# An antibody Fv against a methylated-DNA-[protein]-cysteine S-methyltransferase domain

The starting design is an antibody Fv, numbered sequentially along each chain. It sits across helices and loops of its target, a bacterial methylated-DNA-[protein]-cysteine S-methyltransferase DNA binding domain-containing protein. All structures and binding effects here are computed, and none has been tested by experiment.

Target: MPTVSPSIRQKIYALVSRIPEGTVATYGQIAERVGMGPRQVGRALAEMPKGVACPWHRVINARGEVSLRSGSKVAHLKQQRLLEREGVVFRNGRVDLEVYRWHPDV

Starting design: VH: QVQLQQSAAELARPGASVKMSCKASGYTSTIYRMHWIKQRPGQGLEWIGYIQMDDGDTEYNQKFRDKTTLTADKSSSTAYMQLSSLTSEDSAVYYCARNTLSLIPFAYWGQGTLVTVSA VL: QAVVTQESALTTSPGETVTLTCRSSTGAVTDDHYANWVQEKPDHLFTGLIGGTSIRAPGVPARFSGSLIGDKAALTITGAQTEDEAIYFCALWHSDHWVFGGGTKLTVL

Predicted complex (target, then binder):
Amino acid sequence: MPTVSPSIRQKIYALVSRIPEGTVATYGQIAERVGMGPRQVGRALAEMPKGVACPWHRVINARGEVSLRSGSKVAHLKQQRLLEREGVVFRNGRVDLEVYRWHPDV
Amino acid sequence: QVQLQQSAAELARPGASVKMSCKASGYTSTIYRMHWIKQRPGQGLEWIGYIQMDDGDTEYNQKFRDKTTLTADKSSSTAYMQLSSLTSEDSAVYYCARNTLSLIPFAYWGQGTLVTVSA
Amino acid sequence: QAVVTQESALTTSPGETVTLTCRSSTGAVTDDHYANWVQEKPDHLFTGLIGGTSIRAPGVPARFSGSLIGDKAALTITGAQTEDEAIYFCALWHSDHWVFGGGTKLTVL
């Protein structure tokens, strides 16, 4: 899979940082707006440098599920807990995207 | 309005430790990072590290890893920095700063805590 | 050991456009350096202006813009005002730590 360029990575992080607390976006939503594929968005978030405070936890899959960013069960549980602190409710391991999906203006 | 209030100036002897605080108020996001920055006269600004307030995750500039310990009390929105084994090189003003957006880590700054180390 | 270099001082006049630059000793500044700009006014009053090269912090006037120009990060003030007289620091991310420049004293006469 090709490496995401520095400028595209920064666009991904900038866009994700606009997701409001208590809402979520899918990898596909981010991918469409930056002109990349959902797997490339996932990789960029997994490789996020420590200098960037990106709210990666607000990006979930199209089924409303948290996804393993690094293949780690610990990261999976941490993502759900972060969302729950923001008021996002999980039912049967899924977020209701009709309720919580981010709809940015435009 | 975000405000960062830092603890009072410290006067300490070589070899001692000091612990300073930075309390955030105003906009109440629960997930943010508190950065710490050192300013010595004539030395400019040096990044020490950060603590993520919600889970206590830390990153340190390696230069400061053995000198500093960052902790947080999420319930009071207060971050702490401890300096150990003080020397005259530790005399400086220490700032806390927090992010507002993922790419703007130093958006809001505290007023600084002066540490003076003298024999 | 990375060194981040800025002009030590620049002078401008109200209404003029001035550009401050920020260079890294390790090579060209890119978007992977996440360039930040911070303003210091008297009595250690620090305010973040720009991060991620070009993203303006909330409440920062539109006359402040950030960019990459050649191998450097740049802060441009379009239509400088007397209240913009301050020291401006840049900070660049170098793989595992932030490095601040020495600061540029901007005088507005």

The light chain covers the helix bearing target P6, R9, Q10 and Y13. Loops from both chains meet the target loop from P49 to C54, while heavy-chain I31 and D55 reach the helix bearing target K78 and L82.

Each variant is built on, and compared with, the best design so far, called the template.

## Heavy-chain R33Y + Q52D

Q: Evaluate heavy-chain R33Y + Q52D: is the predicted binder better, worse or equivalent?

A: Better, and it becomes the template. In CDR-H1, R33 hydrogen-bonds to the backbone of target K50 and V52; Y33 instead rests against K50 and keeps the contact with A53. In CDR-H2, Q52 has no lasting contact, whereas D52 forms a salt bridge with target K78. Both mutations make the binder more negative, which plausibly suits these lysines, but their contributions cannot be separated.

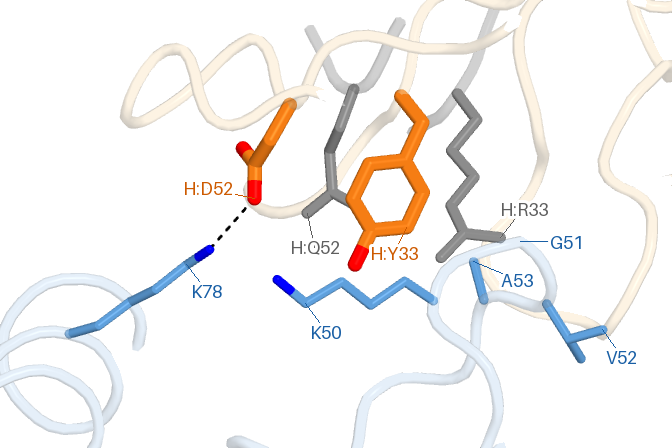
Heavy-chain R33Y + Q52D beside target K50, A53 and K78, with old side chains gray, new ones orange and target residues blue. Throughout, dashed lines are the polar contacts of just the one model drawn; the text goes by what most predictions agree on, which may be fewer bonds.

## Light-chain D31M + W93Y

Q: Is it true that light-chain D31M + W93Y would leave predicted binding unaffected?

A: Yes, essentially, so the template stays. In CDR-L1, M31 keeps the aspartate's contacts with target P6 and Q10 but loses S7. In CDR-L3, Y93 lies against target P49 as the tryptophan does. Neither the charge nor the larger ring seems essential.

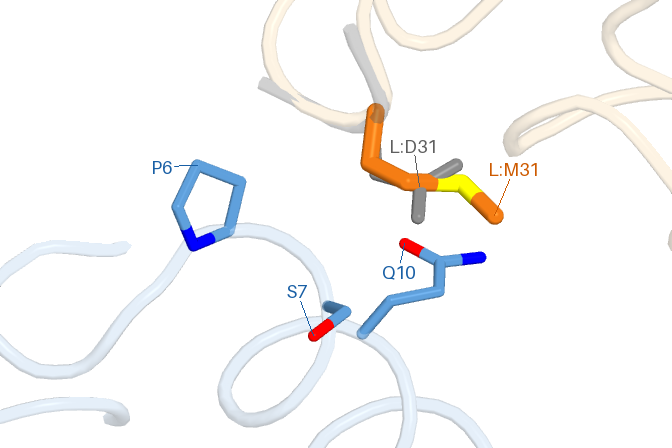
Light-chain D31M with target P6, S7 and Q10.

## Heavy-chain T30D + light-chain Y34F

Q: Predicted gain, loss or no change from heavy-chain T30D + light-chain Y34F?

A: No real change, and neither is kept. Heavy-chain T30 hydrogen-bonds to target H57 and E86 and touches R85; D30 gives all this up. Light-chain F34 retains the tyrosine's contacts with target Y13 and P49 but loses V52. Both hydroxyl groups appear dispensable.

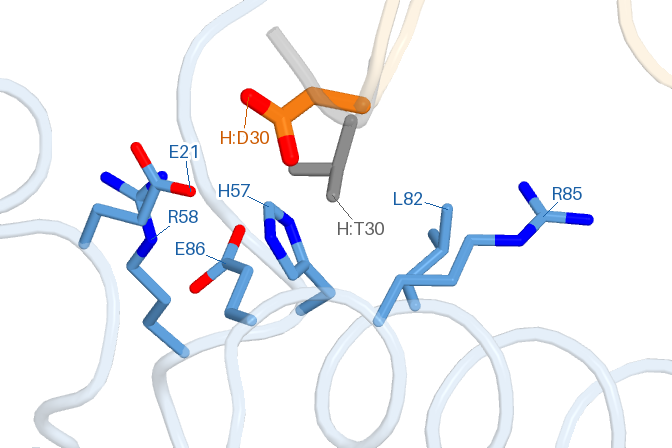
Heavy-chain T30D with target H57, R85 and E86.

## Heavy-chain N99D

Q: Evaluate heavy-chain N99D: does the model make it a better, worse or equivalent binder?

A: Better, and it is the new template. This CDR-H3 asparagine sits against target A53, which the aspartate only grazes. Elsewhere, heavy-chain I31 gains target E86, heavy-chain D54 gains L82 and light-chain I55 gains A14, while heavy-chain T30 loses R85 and E86. The local contact does not explain the improvement; a shifted fit, or added negative charge facing a basic site, might.

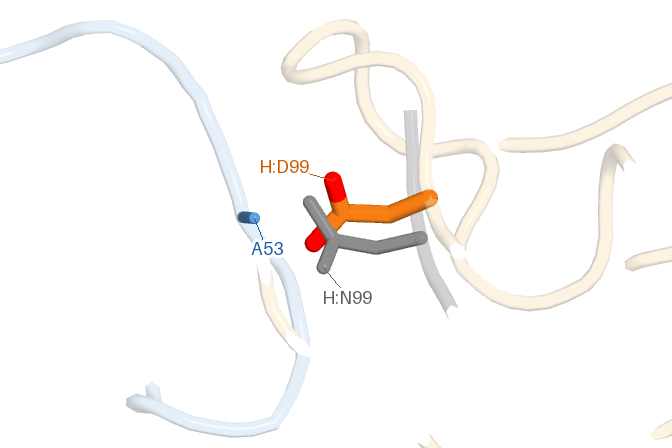
Heavy-chain N99D with target A53.

## Heavy-chain I31R + D55Q

Q: Is it true that heavy-chain I31R + D55Q would leave modelled binding unaffected?

A: No, it would drop, and the template stands. I31 nestles against target H57, L82 and E86, but R31 keeps only L82. Q55 still touches target K78 without the aspartate's salt bridge. Heavy-chain D52 and D57 also lose their bridges to target K78 and K50. A more positive binder probably suits this basic surface poorly, though neither mutation is tested alone.

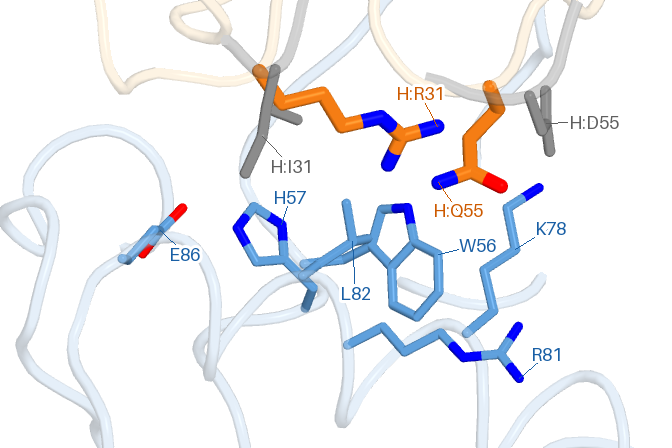
Heavy-chain I31R + D55Q with target H57, K78, L82 and E86.

## Heavy-chain Y50L + light-chain S54G

Q: Gain, loss or no change in computed binding from heavy-chain Y50L + light-chain S54G?

A: Little change, so both are set aside. Heavy-chain Y50 covers target K50 and G51. L50 reaches only K50, but heavy-chain H35 and light-chain W98 pick up G51, perhaps compensating. Light-chain G54 gives up only the serine's faint contact with target Q10.

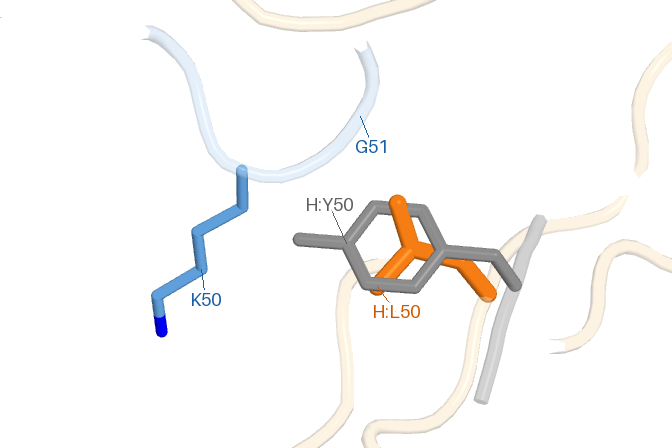
Heavy-chain Y50L with target K50 and G51.

## Light-chain G52A

Q: Evaluate light-chain G52A: is the expected binder better, worse or equivalent?

A: Worse, so glycine stays. This CDR-L2 position hydrogen-bonds through its backbone to target Q10 with either residue. Heavy-chain L103 gains target C54, and light-chain W93 loses V52. These small shifts offer no clear cause; the loop may need a backbone shape that glycine adopts most easily.

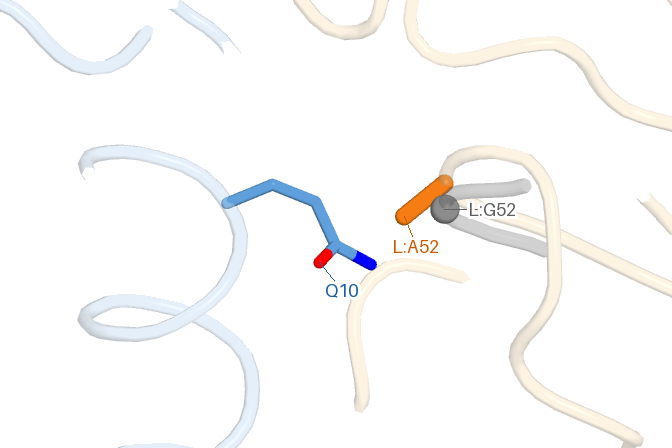
Light-chain G52A with target Q10.

## Heavy-chain D99V + light-chain G52Q

Q: Is it true that heavy-chain D99V + light-chain G52Q would leave predicted binding unaffected?

A: No, it would fall sharply, and both are discarded. In the template, heavy-chain D99 skims target A53 and light-chain G52 bonds to Q10. The variant cannot be placed reliably, so its contacts are unknown. Undoing the favorable aspartate and replacing the sensitive glycine could each contribute.

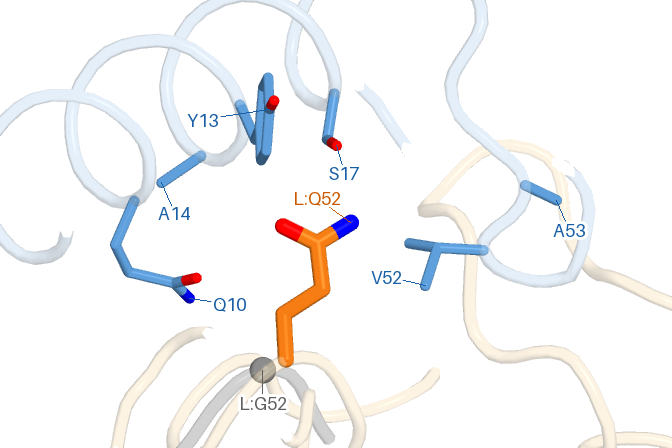
Light-chain G52Q with target Q10, Y13 and A14.

## Heavy-chain L101S + light-chain Y34G

Q: Predicted gain, loss or no change from heavy-chain L101S + light-chain Y34G?

A: A large loss, leaving the template in place. Heavy-chain L101 lightly brushes target S17, A53 to P55, H57 and R58, while light-chain Y34 lies against Y13, P49 and V52. The model finds no dependable arrangement for the variant. Removing so much hydrophobic bulk may hollow out the interface, but the blame cannot be divided.

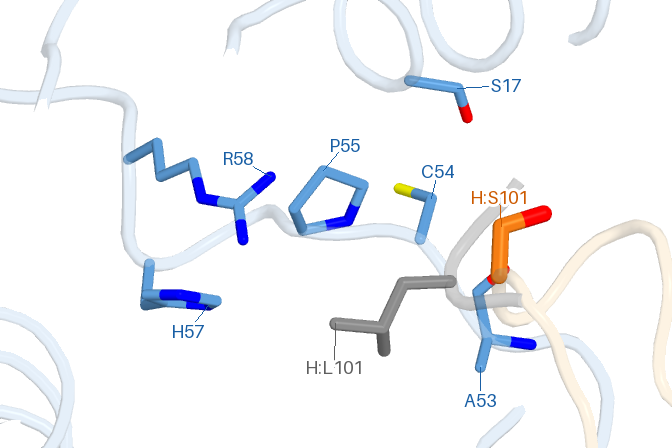
Heavy-chain L101S, overlaid on the template's pose, with target S17, A53, P55 and H57.

## Light-chain G52W

Q: Evaluate light-chain G52W: is the modelled binder better, worse or equivalent?

A: Worse, and it is not kept. Tryptophan preserves the backbone bond to target Q10 and adds contacts with R9, Q10 and Y13. However, heavy-chain I31 loses target L82 and E86, and light-chain D31 loses P6, while heavy-chain T30 and Y32 gain hydrogen bonds. Since small and large replacements both cost something, glycine itself probably matters.

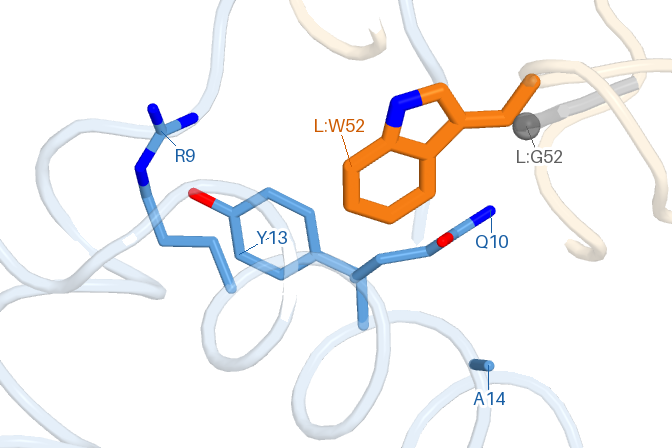
Light-chain G52W with target R9, Q10 and Y13.

## Light-chain I55R

Q: Is it true that light-chain I55R would leave computed binding unaffected?

A: No, it would weaken, so isoleucine remains. Both side chains touch target A14 from CDR-L2, and heavy-chain I31 loses target E86. Arginine may be a poor partner for a nonpolar alanine, especially with target R18 nearby, although the contacts show no direct repulsion.

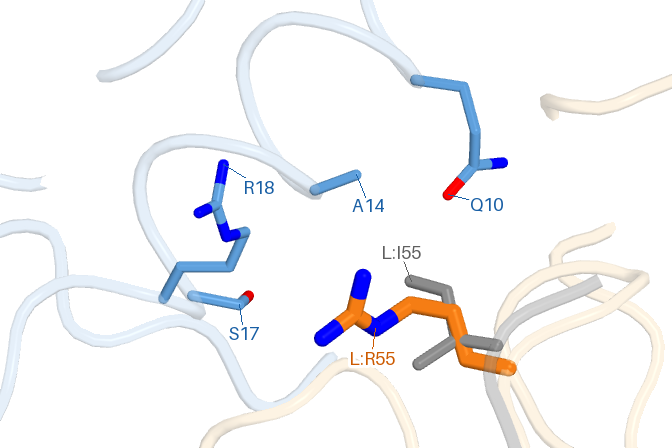
Light-chain I55R with target A14, S17 and R18.

## Heavy-chain Y33L

Q: Gain, loss or no change in expected binding from heavy-chain Y33L?

A: No appreciable change, and the template keeps tyrosine. Leucine holds the contact with target K50 and trades A53 for G51. An uncharged, largely hydrophobic side chain seems sufficient against this loop, with or without a ring.

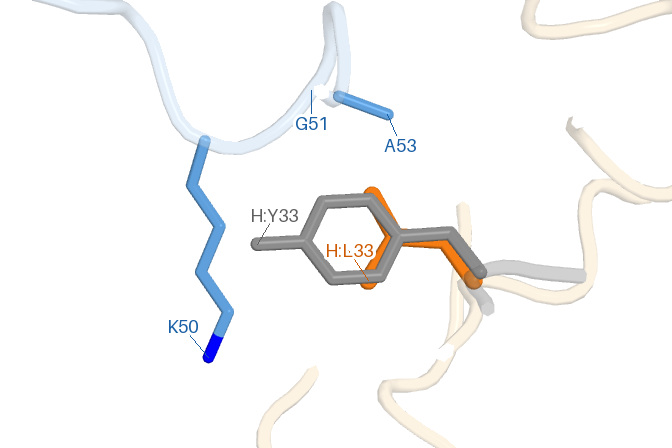
Heavy-chain Y33L with target K50, G51 and A53.

## Heavy-chain D52N + light-chain Y34A

Q: Evaluate heavy-chain D52N + light-chain Y34A: is the predicted binder better, worse or equivalent?

A: Far worse, so neither is carried forward. The pair removes the charge that bridges to target K78 and the ring that covers Y13, P49 and V52. No trustworthy model of the complex emerges. Both variants with a tiny residue at light-chain 34 fare badly, suggesting a need for bulk, but each carries another mutation.

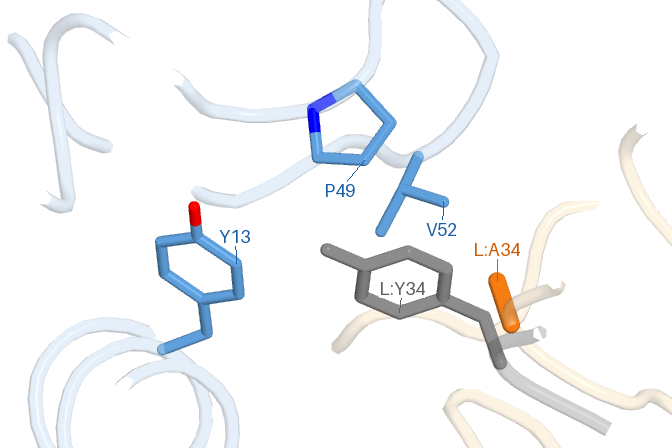
Light-chain Y34A with target Y13, P49 and V52.

## Light-chain Y34I

Q: Is it true that light-chain Y34I would leave modelled binding unaffected?

A: Yes, more or less, and the template is retained. Isoleucine keeps target P49 and V52 but lets go of Y13. Heavy-chain Y33 and L101 gain contacts along the same target loop, while heavy-chain D57 loses its salt bridge to K50 and L103 its backbone bond to A53. Hydrophobic bulk at light-chain 34 apparently need not be aromatic.

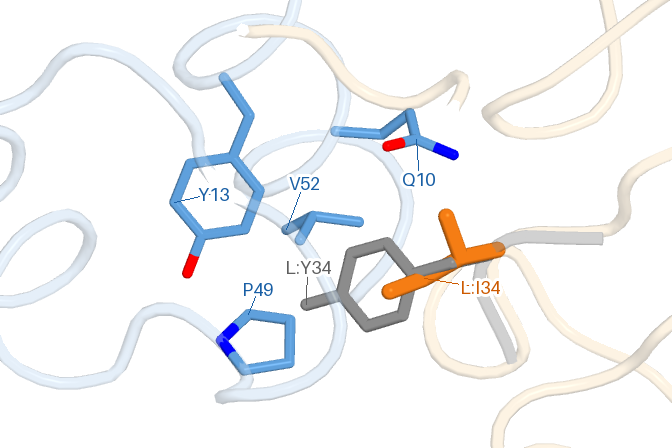
Light-chain Y34I with target Y13, P49 and V52.

## Heavy-chain S29L + light-chain W93F

Q: Predicted gain, loss or no change from heavy-chain S29L + light-chain W93F?

A: Essentially no change, so neither is adopted. Heavy-chain 29 hardly reaches target E21 as either serine or leucine. Light-chain F93 keeps the tryptophan's contacts with target P49 and V52 but loses G51. As with tyrosine, a smaller ring seems adequate.

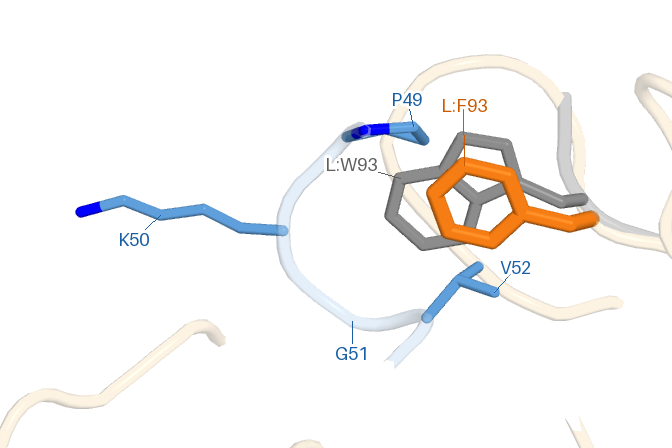
Light-chain W93F with target P49, G51 and V52.

## Heavy-chain S102W

Q: Evaluate heavy-chain S102W: is the computed binder better, worse or equivalent?

A: Far worse, and serine stays. In CDR-H3, S102 makes only glancing contact with target S17 and A53. Tryptophan presses against S17 and hydrogen-bonds to its backbone, and heavy-chain L101 also gains a bond to S17. These added contacts do not explain the drop; the large ring may strain the loop's fit.

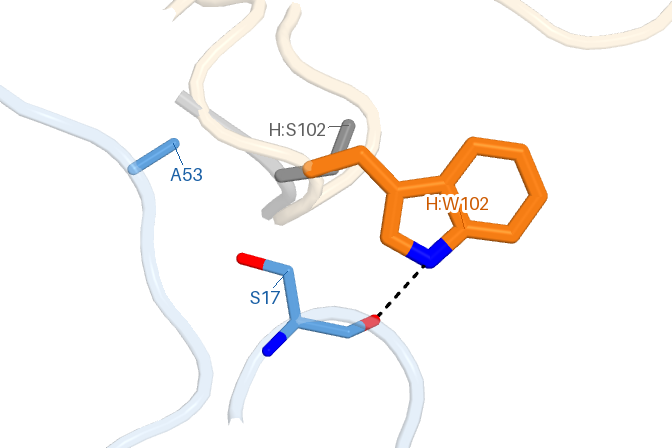
Heavy-chain S102W with target S17 and A53.

## The final design

The best design overall carries heavy-chain R33Y + Q52D + N99D. It is predicted to bind far better than the start, and its interface is modelled with confidence.

Final design: VH: QVQLQQSAAELARPGASVKMSCKASGYTSTIYYMHWIKQRPGQGLEWIGYIDMDDGDTEYNQKFRDKTTLTADKSSSTAYMQLSSLTSEDSAVYYCARDTLSLIPFAYWGQGTLVTVSA VL: QAVVTQESALTTSPGETVTLTCRSSTGAVTDDHYANWVQEKPDHLFTGLIGGTSIRAPGVPARFSGSLIGDKAALTITGAQTEDEAIYFCALWHSDHWVFGGGTKLTVL

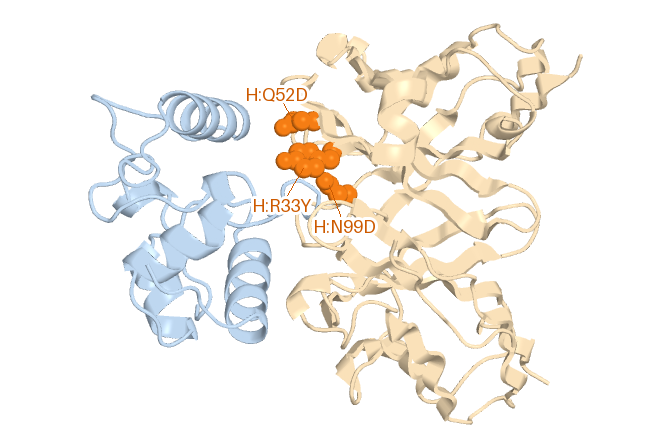
The final complex, with the target pale blue, the binder pale orange and side chains that differ from the start as orange spheres.

## What this target wants

The predictions favor an acidic CDR-H2 facing the target's basic residues. Heavy-chain D52 and D55 pair with target K78, D54 with R81 and R85, and D57 with K50. Light-chain D32 similarly pairs with target R9. Aspartate is also favored at heavy-chain 99, despite little direct contact.

Around target P49 to A53, they favor sizeable uncharged side chains: tyrosine or leucine at heavy-chain 33 and 50, tyrosine, phenylalanine or isoleucine at light-chain 34, and an aromatic ring at light-chain 93. Heavy-chain L103 and light-chain W98 also hold this loop, though neither is varied. Isoleucine suits heavy-chain 31, against target L82, and light-chain 55, against A14.

They favor keeping glycine at light-chain 52 and serine over tryptophan at heavy-chain 102, even where larger residues add contacts. They disfavor arginine at light-chain 55 and, on evidence from paired mutations only, arginine at heavy-chain 31, neutralizing heavy-chain D52, D55 or D99, and cutting back heavy-chain L101 or light-chain Y34 to a tiny residue.